A nanobody on a helical sigma-factor sensor, mutation by mutation

The target was a sensor of ECF-type sigma factor from Flavobacteriaceae, possibly one domain of a larger protein. The binder was a nanobody, which meets its target mostly through three loops, CDR1 to CDR3. No laboratory measurements stood behind this: the structures and the effects on binding were all computed.

The target sequence: MNKLLYIGMLAAMLMTSAVFYGQNKPDRNKLKALKVAFFTERLSLSAKEAEVFWPLYNEYEEKKESLREREKSEIYEKLKNAESISESEAQNLLQQYLELEEQQEELDNEYFNRIAKTITARKTLMMFRAEYEFRRQLIKRYSEKQSGRRN

The starting nanobody: QVQLVESGGGLVQAGGSLRLSCAASGSTFSDYAYGWYRQAPGKQRELVAVIVDPGVTKYADSVEGRSTISSDNAKNTVYLQLSSLKPEDTAVYYCNALRLSRLFSDDDDDYWGQGTQVTVSS

The two are predicted to dock like this:
Amino acid sequence: MNKLLYIGMLAAMLMTSAVFYGQNKPDRNKLKALKVAFFTERLSLSAKEAEVFWPLYNEYEEKKESLREREKSEIYEKLKNAESISESEAQNLLQQYLELEEQQEELDNEYFNRIAKTITARKTLMMFRAEYEFRRQLIKRYSEKQSGRRN
Amino acid sequence: QVQLVESGGGLVQAGGSLRLSCAASGSTFSDYAYGWYRQAPGKQRELVAVIVDPGVTKYADSVEGRSTISSDNAKNTVYLQLSSLKPEDTAVYYCNALRLSRLFSDDDDDYWGQGTQVTVSS
């Protein structure tokens, strides 16, 4: 029952998105729309909860990605030359790394507490599970799509 | 247009290890799922491992416990570490990229590399 409803919702969204995007633009928002449908089902968000949850969740995702980009540019790029930097430079780089790690933890703490006040702690824990399950669906779909192309 | 270039193949003794690399260019690395496939002579191409975002991976039964797929977003590269290699692992290994937003589409919207040969001698 739930799989047929889920598949029906995904098929409807994909058909609508394919018509729209096939005419004009890349599918950048298509994955986000799929996630919205998946989370809506799994978290059973009320309309009121969804109105506050999605802006907050999206803001978290944007800030998390920004920190990942800083870690790449400020830390990992410089680690390519770690053998050639001075001990003083290495200490500075280590401190920058530790500060970025702390900022990531602080971001998680801030946003997960805010989300819990909005949709409850129970639904926030269900959100972590839904994230994992959504990505499992993506990997399952990848495998299914590629199996259909066997020679 | 995404371009994929595999490297790291070669001749190795049974029981040995190899690290294959797939360098991706021409688009945003994180928009894609990446898979490693192999094709032995006279056989169909088969999935070896797939990675979707950090921490979400899947392996074929034949290589589970002997392989690790990983990625390096800074280098736009996907890796396949193979260990405890057997002669049965001899194949051309291919990298595949499929746009995540197209996973539920019927469109042929994926990219393949040219392959790298792995040969395991007994």
């Amino acid at each position: 029952m739930n799989k047929l409803l889920y598949i029906g919702m995904l098929a409807a969204m994909l058909m609508t998105s394919a018509v729209f995007y096939g005419q004009n633009k890349p599918d950048r928002n298509k994955l986000k729309a799929l996630k919205v449908a998946f989370f809506t089902e799994r978290l059973s968000l009320s309309a009121k909860e969804a109105e506050v949850f999605w802006p907050l969740y999206n803001e978290y995702e944007e800030k998390k990605e920004s920190l990942r980009e800083r870690e790449k540019s400020e830390i990992y790029e410089k680690l390519k030359n770690a053998e050639s930097i001075s001990e003083s430079e290495a200490q500075n780089l280590l401190q920058q790394y530790l500060e970025l790690e702390e900022q990531q933890e602080e971001l998680d703490n801030e946003y997960f507490n805010r989300i819990a006040k909005t949709i409850t702690a129970r639904k926030t824990l269900m959100m972590f599970r839904a994230e994992y399950e959504f990505r499992r669906q993506l990997i399952k779909r990848y495998s299914e799509k590629q199996s259909g192309r066997r020679n | 247009q995404v371009q994929l270039v595999e490297s790291g193949g070669g001749l190795v003794q049974a029981g040995g290890s190899l690290r294959l690399s797939c360098a991706a260019s021409g688009s945003t690395f994180s928009d894609y799922a990446y898979g490693w496939y192999r094709q032995a002579p006279g056989k169909q191409r088969e999935l070896v491992a797939v990675i979707v975002d950090p921490g979400v991976t899947k392996y074929a039964d034949s290589v589970e416990g002997r392989s690790t797929i990983s990625s390096d977003n800074a280098k736009n590269t996907v890796y396949l570490q193979l260990s405890s290699l057997k002669p049965e692992d001899t194949a051309v290994y291919y990298c595949n990229a499929l746009r995540l937003s197209r996973l539920f589409s019927d469109d042929d919207d994926d990219y393949w590399g040219q392959g790298t040969q792995v040969t395991v001698s007994s």

The starting design sat across two helical stretches of the target, one around Asp27 to Leu34, the other around Arg135 to Ser143, and the loop that followed. In CDR2, Val50, Val52 and Val56 lay against target Leu138, Ile139 and neighbours, while Asp53 paired with target Arg135. In CDR3, Asn96 hydrogen-bonded to target Tyr142 and Gln146, Leu100, Leu103 and Phe104 covered greasy patches, and Arg102 formed a salt bridge with target Asp27. Asp108 and Asp110 reached target Arg149. This was the first parent; each design was compared with the parent of the moment.

The first design carried Arg102→Phe. Should that mutation be made, the prediction said, recognition of the target would deteriorate, and the parent stayed. Arg102 had paired with target Asp27, though it also sat near the like-charged Lys30. Phenylalanine has no charge to offer Asp27, which probably explains the loss; its own placement was not modelled reliably.

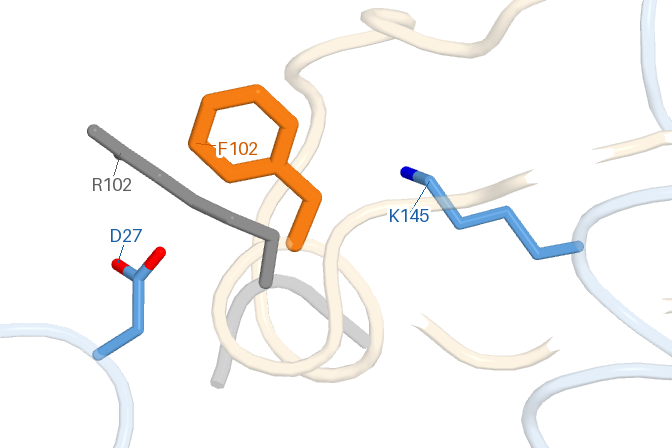
Close-up of Arg102→Phe near target Asp27 and Lys145, with the old side chain gray, the new one orange and the target's residues blue. The close-ups each come from a single predicted structure, whose polar contacts are dashed; a bond that most other predictions lack is treated as absent in the text.

Next came Asp108→Tyr. Standing against the parent, it was predicted to underperform, though only probably, and was not kept. Asp108 had made a salt bridge with target Arg149. Tyrosine cannot replace that negative charge, a likely reason for the drop, but the model gave no dependable view of the new contacts.

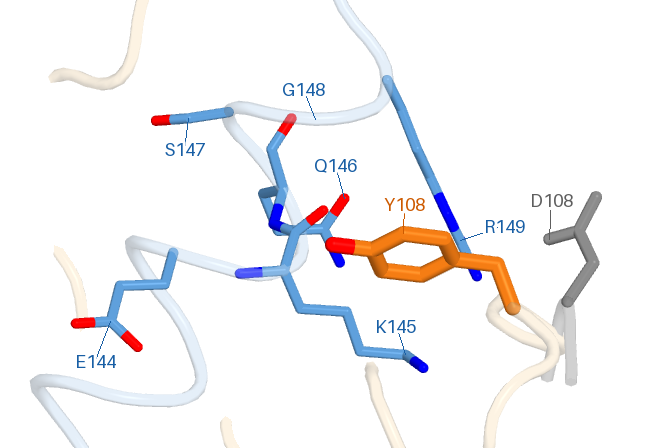
Close-up of Asp108→Tyr, the variant laid onto the earlier design's pose, with target Glu144 to Arg149 drawn.

The third design paired Ala33→Leu in CDR1 with Ser105→Gly in CDR3. Consider the two together: they were predicted to worsen binding, though only probably, so the parent held. Ala33 had rested against target Tyr142, and the backbone of Ser105 had hydrogen-bonded to target Lys145. With no reliable pose for the pair, the contacts could not say which mutation did the harm.

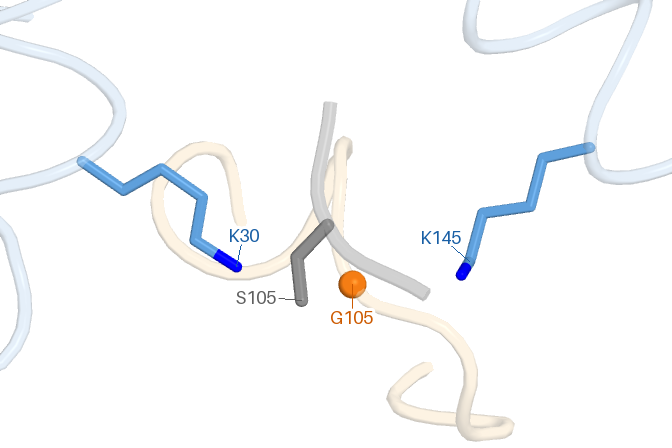
Close-up of Ser105→Gly, with target Lys30 and Lys145 drawn.

Then Asp53→Tyr, in CDR2. Honestly, this mutant looked like a large step backward in the predictions, and the parent was retained. Asp53 had touched target Arg135 and formed a salt bridge with it. Tyrosine gave up the negative charge and added bulk, either of which may have hurt; its new position was too uncertain to choose.

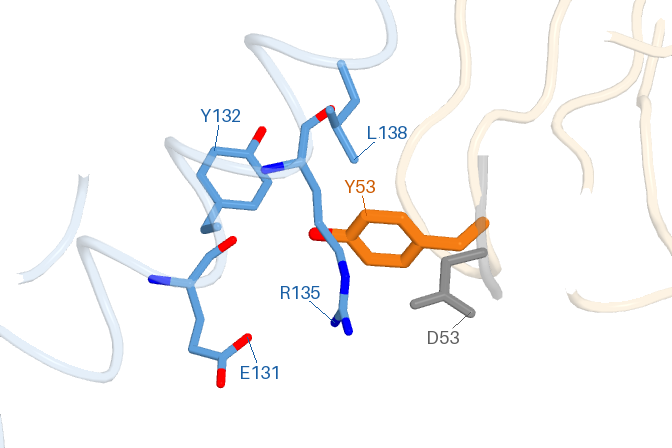
Close-up of Asp53→Tyr, the variant laid onto the earlier design's pose, with target Glu131, Tyr132, Arg135 and Leu138 drawn.

The fifth design joined Phe104→Ile and Asp110→Glu, both in CDR3. The comment attached to this pair was that it seemed to hurt binding, by prediction, and neither was carried forward. Phe104 had lain against target Leu34 and Arg141; Asp110 had bonded to target Gln146 and paired with Arg149. Isoleucine lacks the aromatic ring and glutamate keeps the charge, so the first swap may look the more suspect, but nothing separated them.

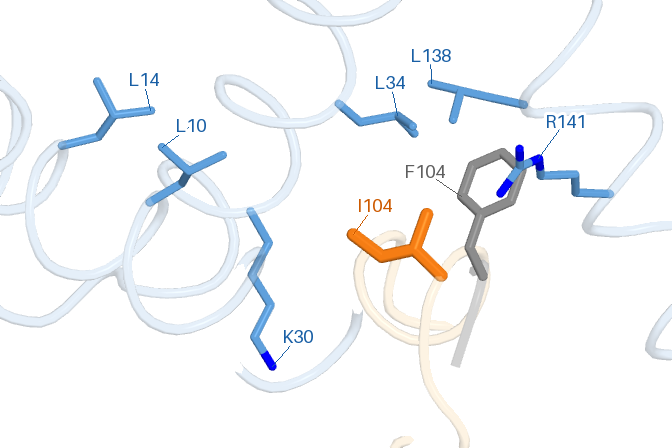
Close-up of Phe104→Ile, with target Leu10, Leu14, Lys30, Leu34, Leu138 and Arg141 drawn.

Leu100→Gly followed. Should it be made, recognition was expected to deteriorate badly, and the parent went on unchanged. Leu100 had covered target Leu31 and Leu138. Glycine has no side chain with which to cover them, so lost greasy contact is the natural inference, even without a trustworthy pose for the variant.

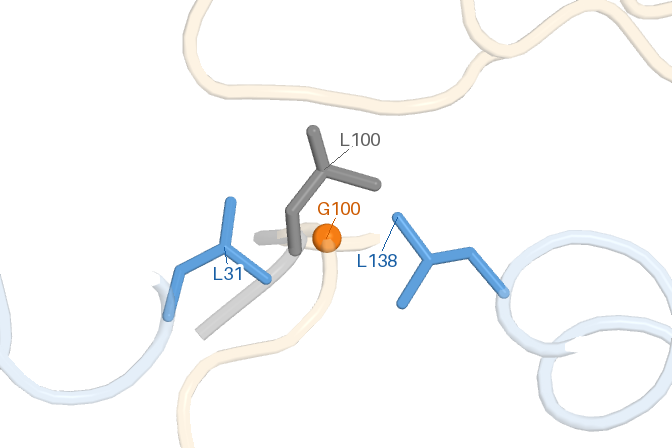
Close-up of Leu100→Gly, the variant laid onto the earlier design's pose, with target Leu31 and Leu138 drawn.

The seventh design was Val56→Asp, in CDR2. Set beside the parent, it was predicted to match it, about evenly, and was not adopted. Valine had touched target Arg135 and Ile139. Aspartate gave up Ile139 but reached Tyr132 and formed a salt bridge with Arg135. A gained charge pair may have offset the lost greasy contact.

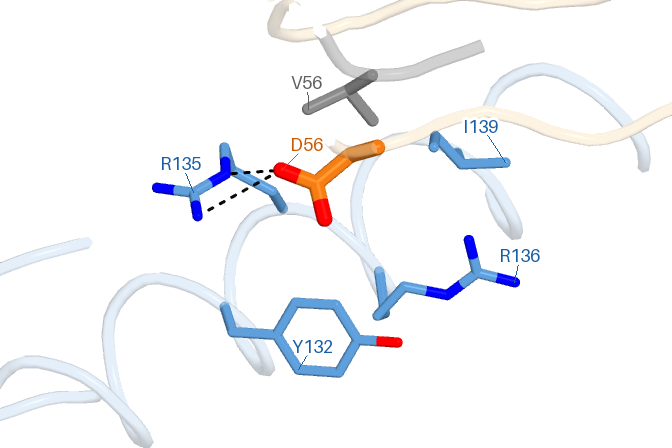
Close-up of Val56→Asp, with target Tyr132, Arg135, Arg136 and Ile139 drawn.

Val50→Tyr was tried next. Consider that mutation, which was predicted to worsen binding by a wide margin; the parent stayed. Val50 had sat against target Ile139 and Tyr142. Tyrosine is much larger, and the likely trouble is that this spot had no room for it, although the model could not place the new ring with confidence.

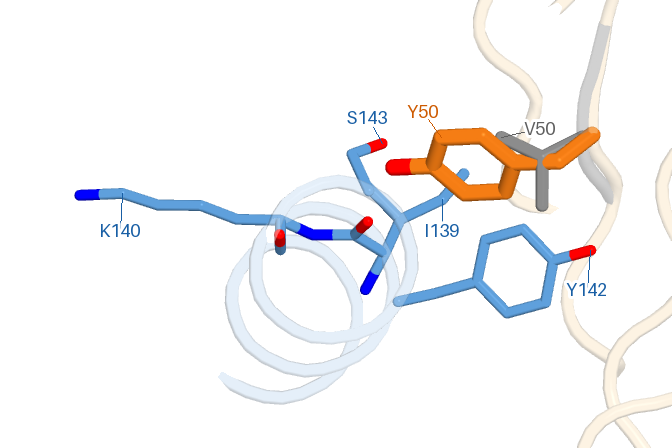
Close-up of Val50→Tyr, the variant laid onto the earlier design's pose, with target Ile139, Lys140, Tyr142 and Ser143 drawn.

The ninth design carried Asn96→Arg, at the start of CDR3. Honestly, this mutant looked like an improvement in the predictions, and it became the new parent. Asn96 had hydrogen-bonded to target Tyr142 and Gln146. Arg96 lay against Tyr142, its side chain bonded to the backbone of Gln146, and its own backbone bonded to Tyr142. The whole pose shifted: binder Tyr37 exchanged Gln146 for Ser147 and lost its hydrogen bond to Tyr142, Leu47 met Ser143, and the backbone bond from Asp107 to Lys145 disappeared. Arginine's longer reach may have helped, though the shift blurs the cause.

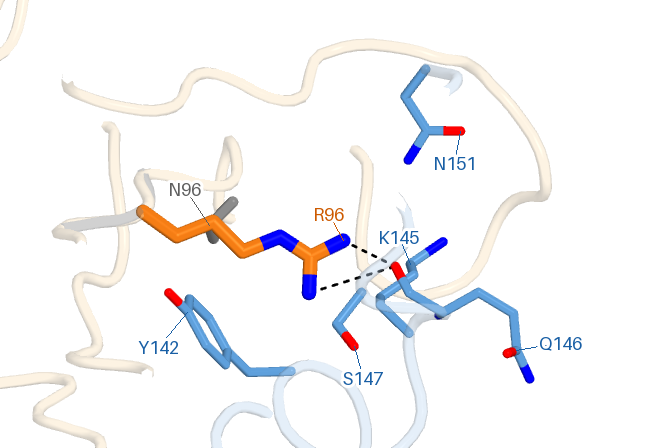
Close-up of Asn96→Arg, the old binder laid onto the new pose, with target Tyr142, Lys145, Gln146, Ser147 and Asn151 drawn.

From that parent came Gly35→Val with Ser101→Thr. The comment attached to the pair: it seemed to hurt binding greatly, as computed, so Arg96 went on without them. The backbone of Gly35 had hydrogen-bonded to target Tyr142, and Ser101 had touched target Asp27. Both replacements were bulkier, which may have mattered, but the blame could not be divided.

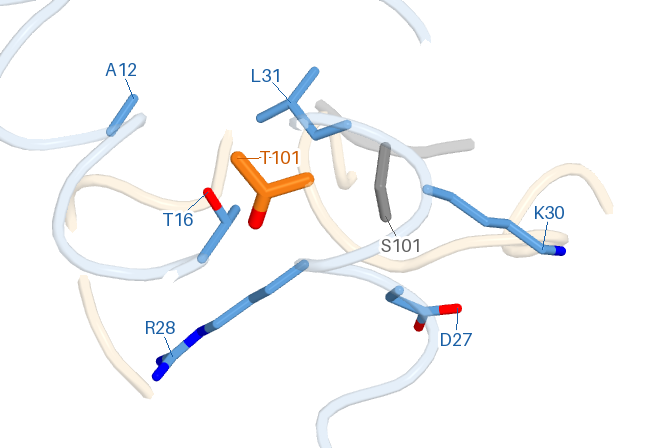
Close-up of Ser101→Thr, the variant laid onto the earlier design's pose, with target Ala12, Thr16, Asp27, Arg28, Lys30 and Leu31 drawn.

The eleventh design combined Thr28→Ile in CDR1 with Leu103→Tyr in CDR3. Should both be made, recognition was predicted to deteriorate sharply; the parent remained. Thr28 had only grazed target Arg28. Leu103 had done more, lying against Leu138, Arg141 and Tyr142 while its backbone bonded to Arg141. That makes position 103 the likelier source of trouble, but this was never isolated.

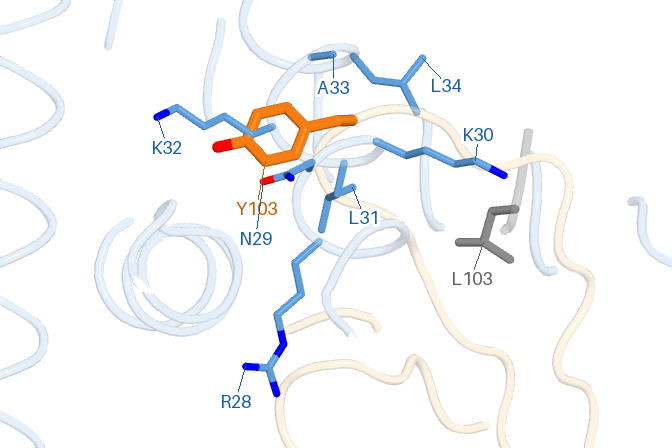
Close-up of Leu103→Tyr, the variant laid onto the earlier design's pose, with target Arg28 to Leu34 drawn.

Ser105→Thr came next, alone. Measured against the parent, it was predicted to come out level, and the parent kept its serine. The backbone hydrogen bond to target Lys145 was there before and after. Since that bond did not come from the side chain, an extra methyl group plausibly made little difference.

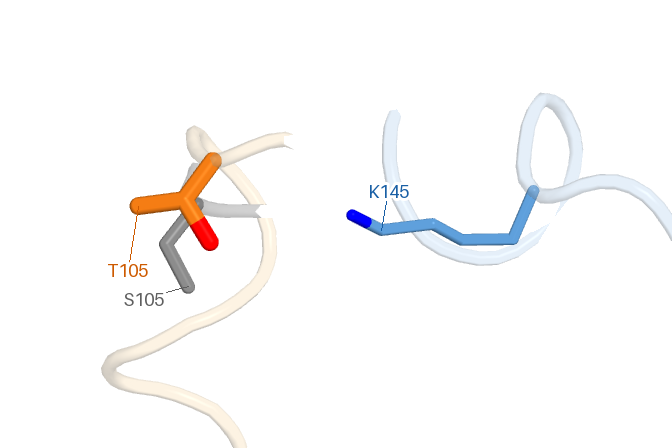
Close-up of Ser105→Thr, with target Lys145 drawn.

The thirteenth design held Asp53→Glu and Arg96→Asn, the latter restoring the original residue. Consider the pair, which was predicted to worsen binding severely; Asp53 and Arg96 both stayed. Asp53 had paired with target Arg135, and Arg96 had held Tyr142 and the backbone of Gln146. Losing Arg96 would be expected to cost something, given its earlier gain, but the longer acid's share was unknown.

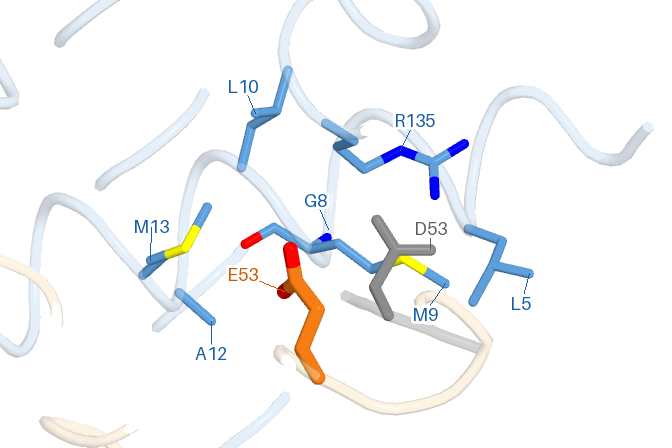
Close-up of Asp53→Glu, with target Leu5, Gly8, Met9, Leu10, Ala12, Met13 and Arg135 drawn.

Then Val50→Ala. Honestly, the mutant looked like an improvement, again by prediction, and alanine was carried forward beside Arg96. It still touched target Ile139 and Tyr142, as valine had. Nearby, the backbone of Pro54 gained a hydrogen bond to Arg135, while that of Thr57 lost one to Arg136. A smaller side chain may simply have fitted this spot better, which agrees with how tyrosine fared there.

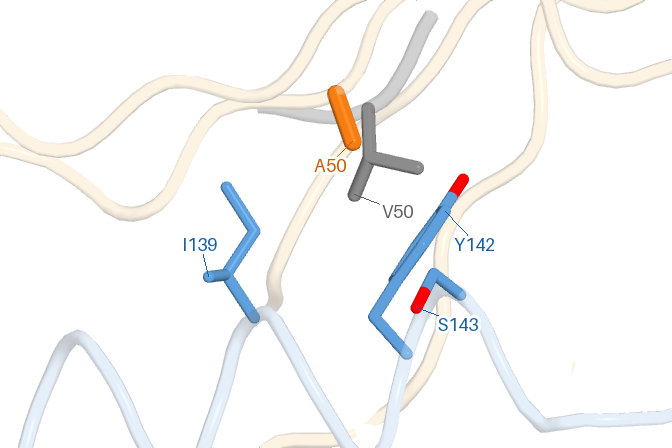
Close-up of Val50→Ala, with target Ile139, Tyr142 and Ser143 drawn.

Asp107→Trp was the fifteenth. The comment attached to it: it seemed to hurt binding badly, in the model's estimate, and the parent held. Asp107 had made only slight contact with target Lys30 and Lys145. Even so, tryptophan removed a negative charge near two positive ones and added considerable bulk, a plausible cause that the unreliable pose could not confirm.

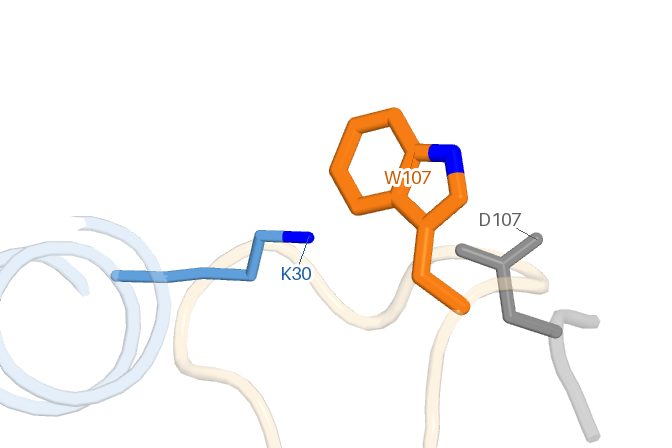
Close-up of Asp107→Trp, the variant laid onto the earlier design's pose, with target Lys30 drawn.

The sixteenth design paired Arg99→Leu with Ser101→Gly, both in CDR3. Should they be made together, recognition was predicted to improve, and both joined the parent. Leu99 still touched target Asp27 but lost arginine's salt bridge to it; Gly101 kept only light contact with Asp27, Lys30 and Leu31. Meanwhile, CDR1 residues Ser27 and Asp31 gained hydrogen bonds to target Asn24. Those new bonds may have repaid the lost charge pair, but neither mutation could claim the credit alone.

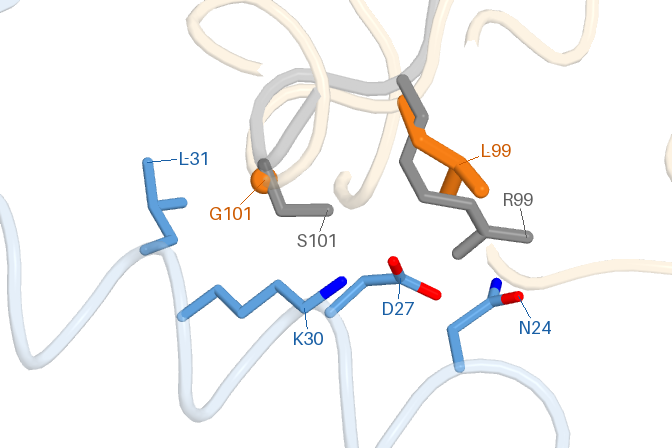
Close-up of Ser101→Gly and Arg99→Leu, with target Asn24, Asp27, Lys30 and Leu31 drawn.

Ser105→Thr was tried again on this new parent. Against it, the mutation was predicted to match once more, and serine stayed. The backbone bond to target Lys145 survived. Elsewhere Gln1 gained a backbone bond to Gln23, while Asp53 lost a salt bridge with Arg68. As before, the side chain at 105 seemed to matter little.

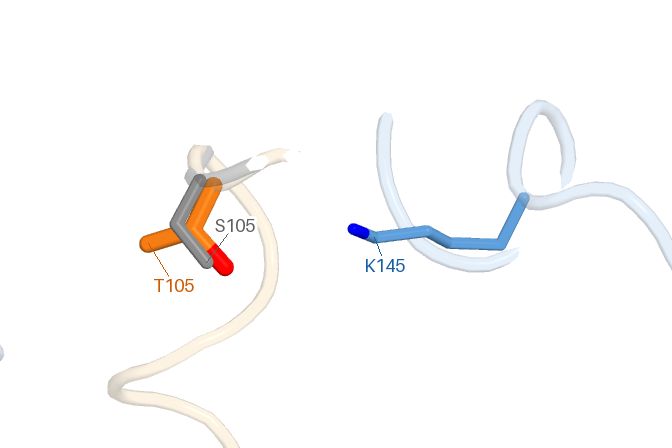
Close-up of Ser105→Thr on the later parent, with target Lys145 drawn.

The eighteenth design made Leu100→Lys and Gly101→Ser, the second restoring the original serine. Consider them together: they were predicted to worsen binding, and neither was kept. Lys100 still touched target Leu31, and Ser101 regained fuller contact with Asp27, Lys30 and Leu31. Yet Ser27 and Asp31 lost their bonds to Asn24, despite a new Asp53 salt bridge with Arg135. A charged lysine probably suits greasy Leu31 less well than leucine, though the two effects stayed entangled.

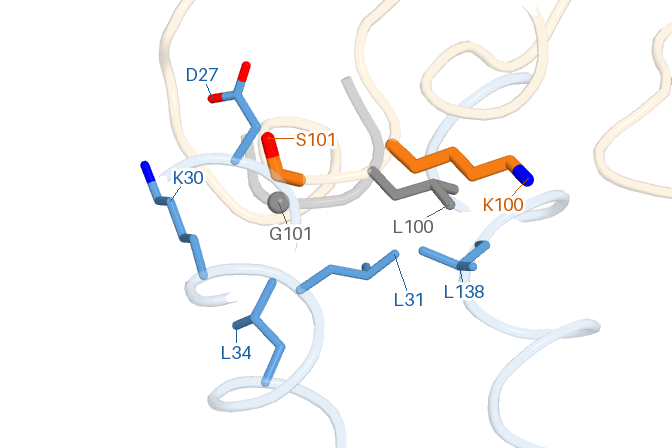
Close-up of Gly101→Ser and Leu100→Lys, with target Asp27, Lys30, Leu31, Leu34 and Leu138 drawn.

That was the last design. The best overall was the parent from the sixteenth, carrying Asn96→Arg, Val50→Ala, Arg99→Leu and Ser101→Gly, and predicted to be far better than the start.

The best design: QVQLVESGGGLVQAGGSLRLSCAASGSTFSDYAYGWYRQAPGKQRELVAAIVDPGVTKYADSVEGRSTISSDNAKNTVYLQLSSLKPEDTAVYYCRALLLGRLFSDDDDDYWGQGTQVTVSS

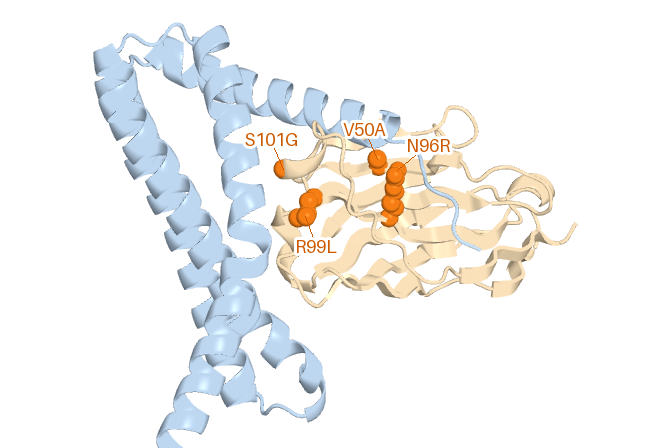
The whole final complex, target pale blue and binder pale orange, with the side chains that differ from the start shown as orange spheres.

So what did this target seem to want? Along its Arg135 to Tyr142 helix, the predictions favored a small, greasy residue at binder position 50, where alanine beat valine and tyrosine did badly. Position 96 favored arginine, able to meet target Tyr142 and the loop after it. At 53, keep aspartate: tyrosine was predicted to be far worse, and glutamate failed only in company. Position 56 tolerated either valine or aspartate.

Against the Asp27 to Leu34 stretch, they favored leucine at 100 and a positive charge at 102, facing Asp27. Leucine at 99 and glycine at 101 worked as a pair, so their separate worth is open. Leucine at 103 and phenylalanine at 104 are sensible to keep, with less certainty, since their replacements were tested alongside others.

Near the positively charged Lys30, Lys145 and Arg149, the predictions favored keeping the acids at 107 and, less firmly, 108. At 105, serine and threonine were interchangeable. The things to avoid were large aromatics at 50, 53 and 107, a bare glycine at 100, and the loss of charge at 102. Whether any of these designs truly binds remains unknown.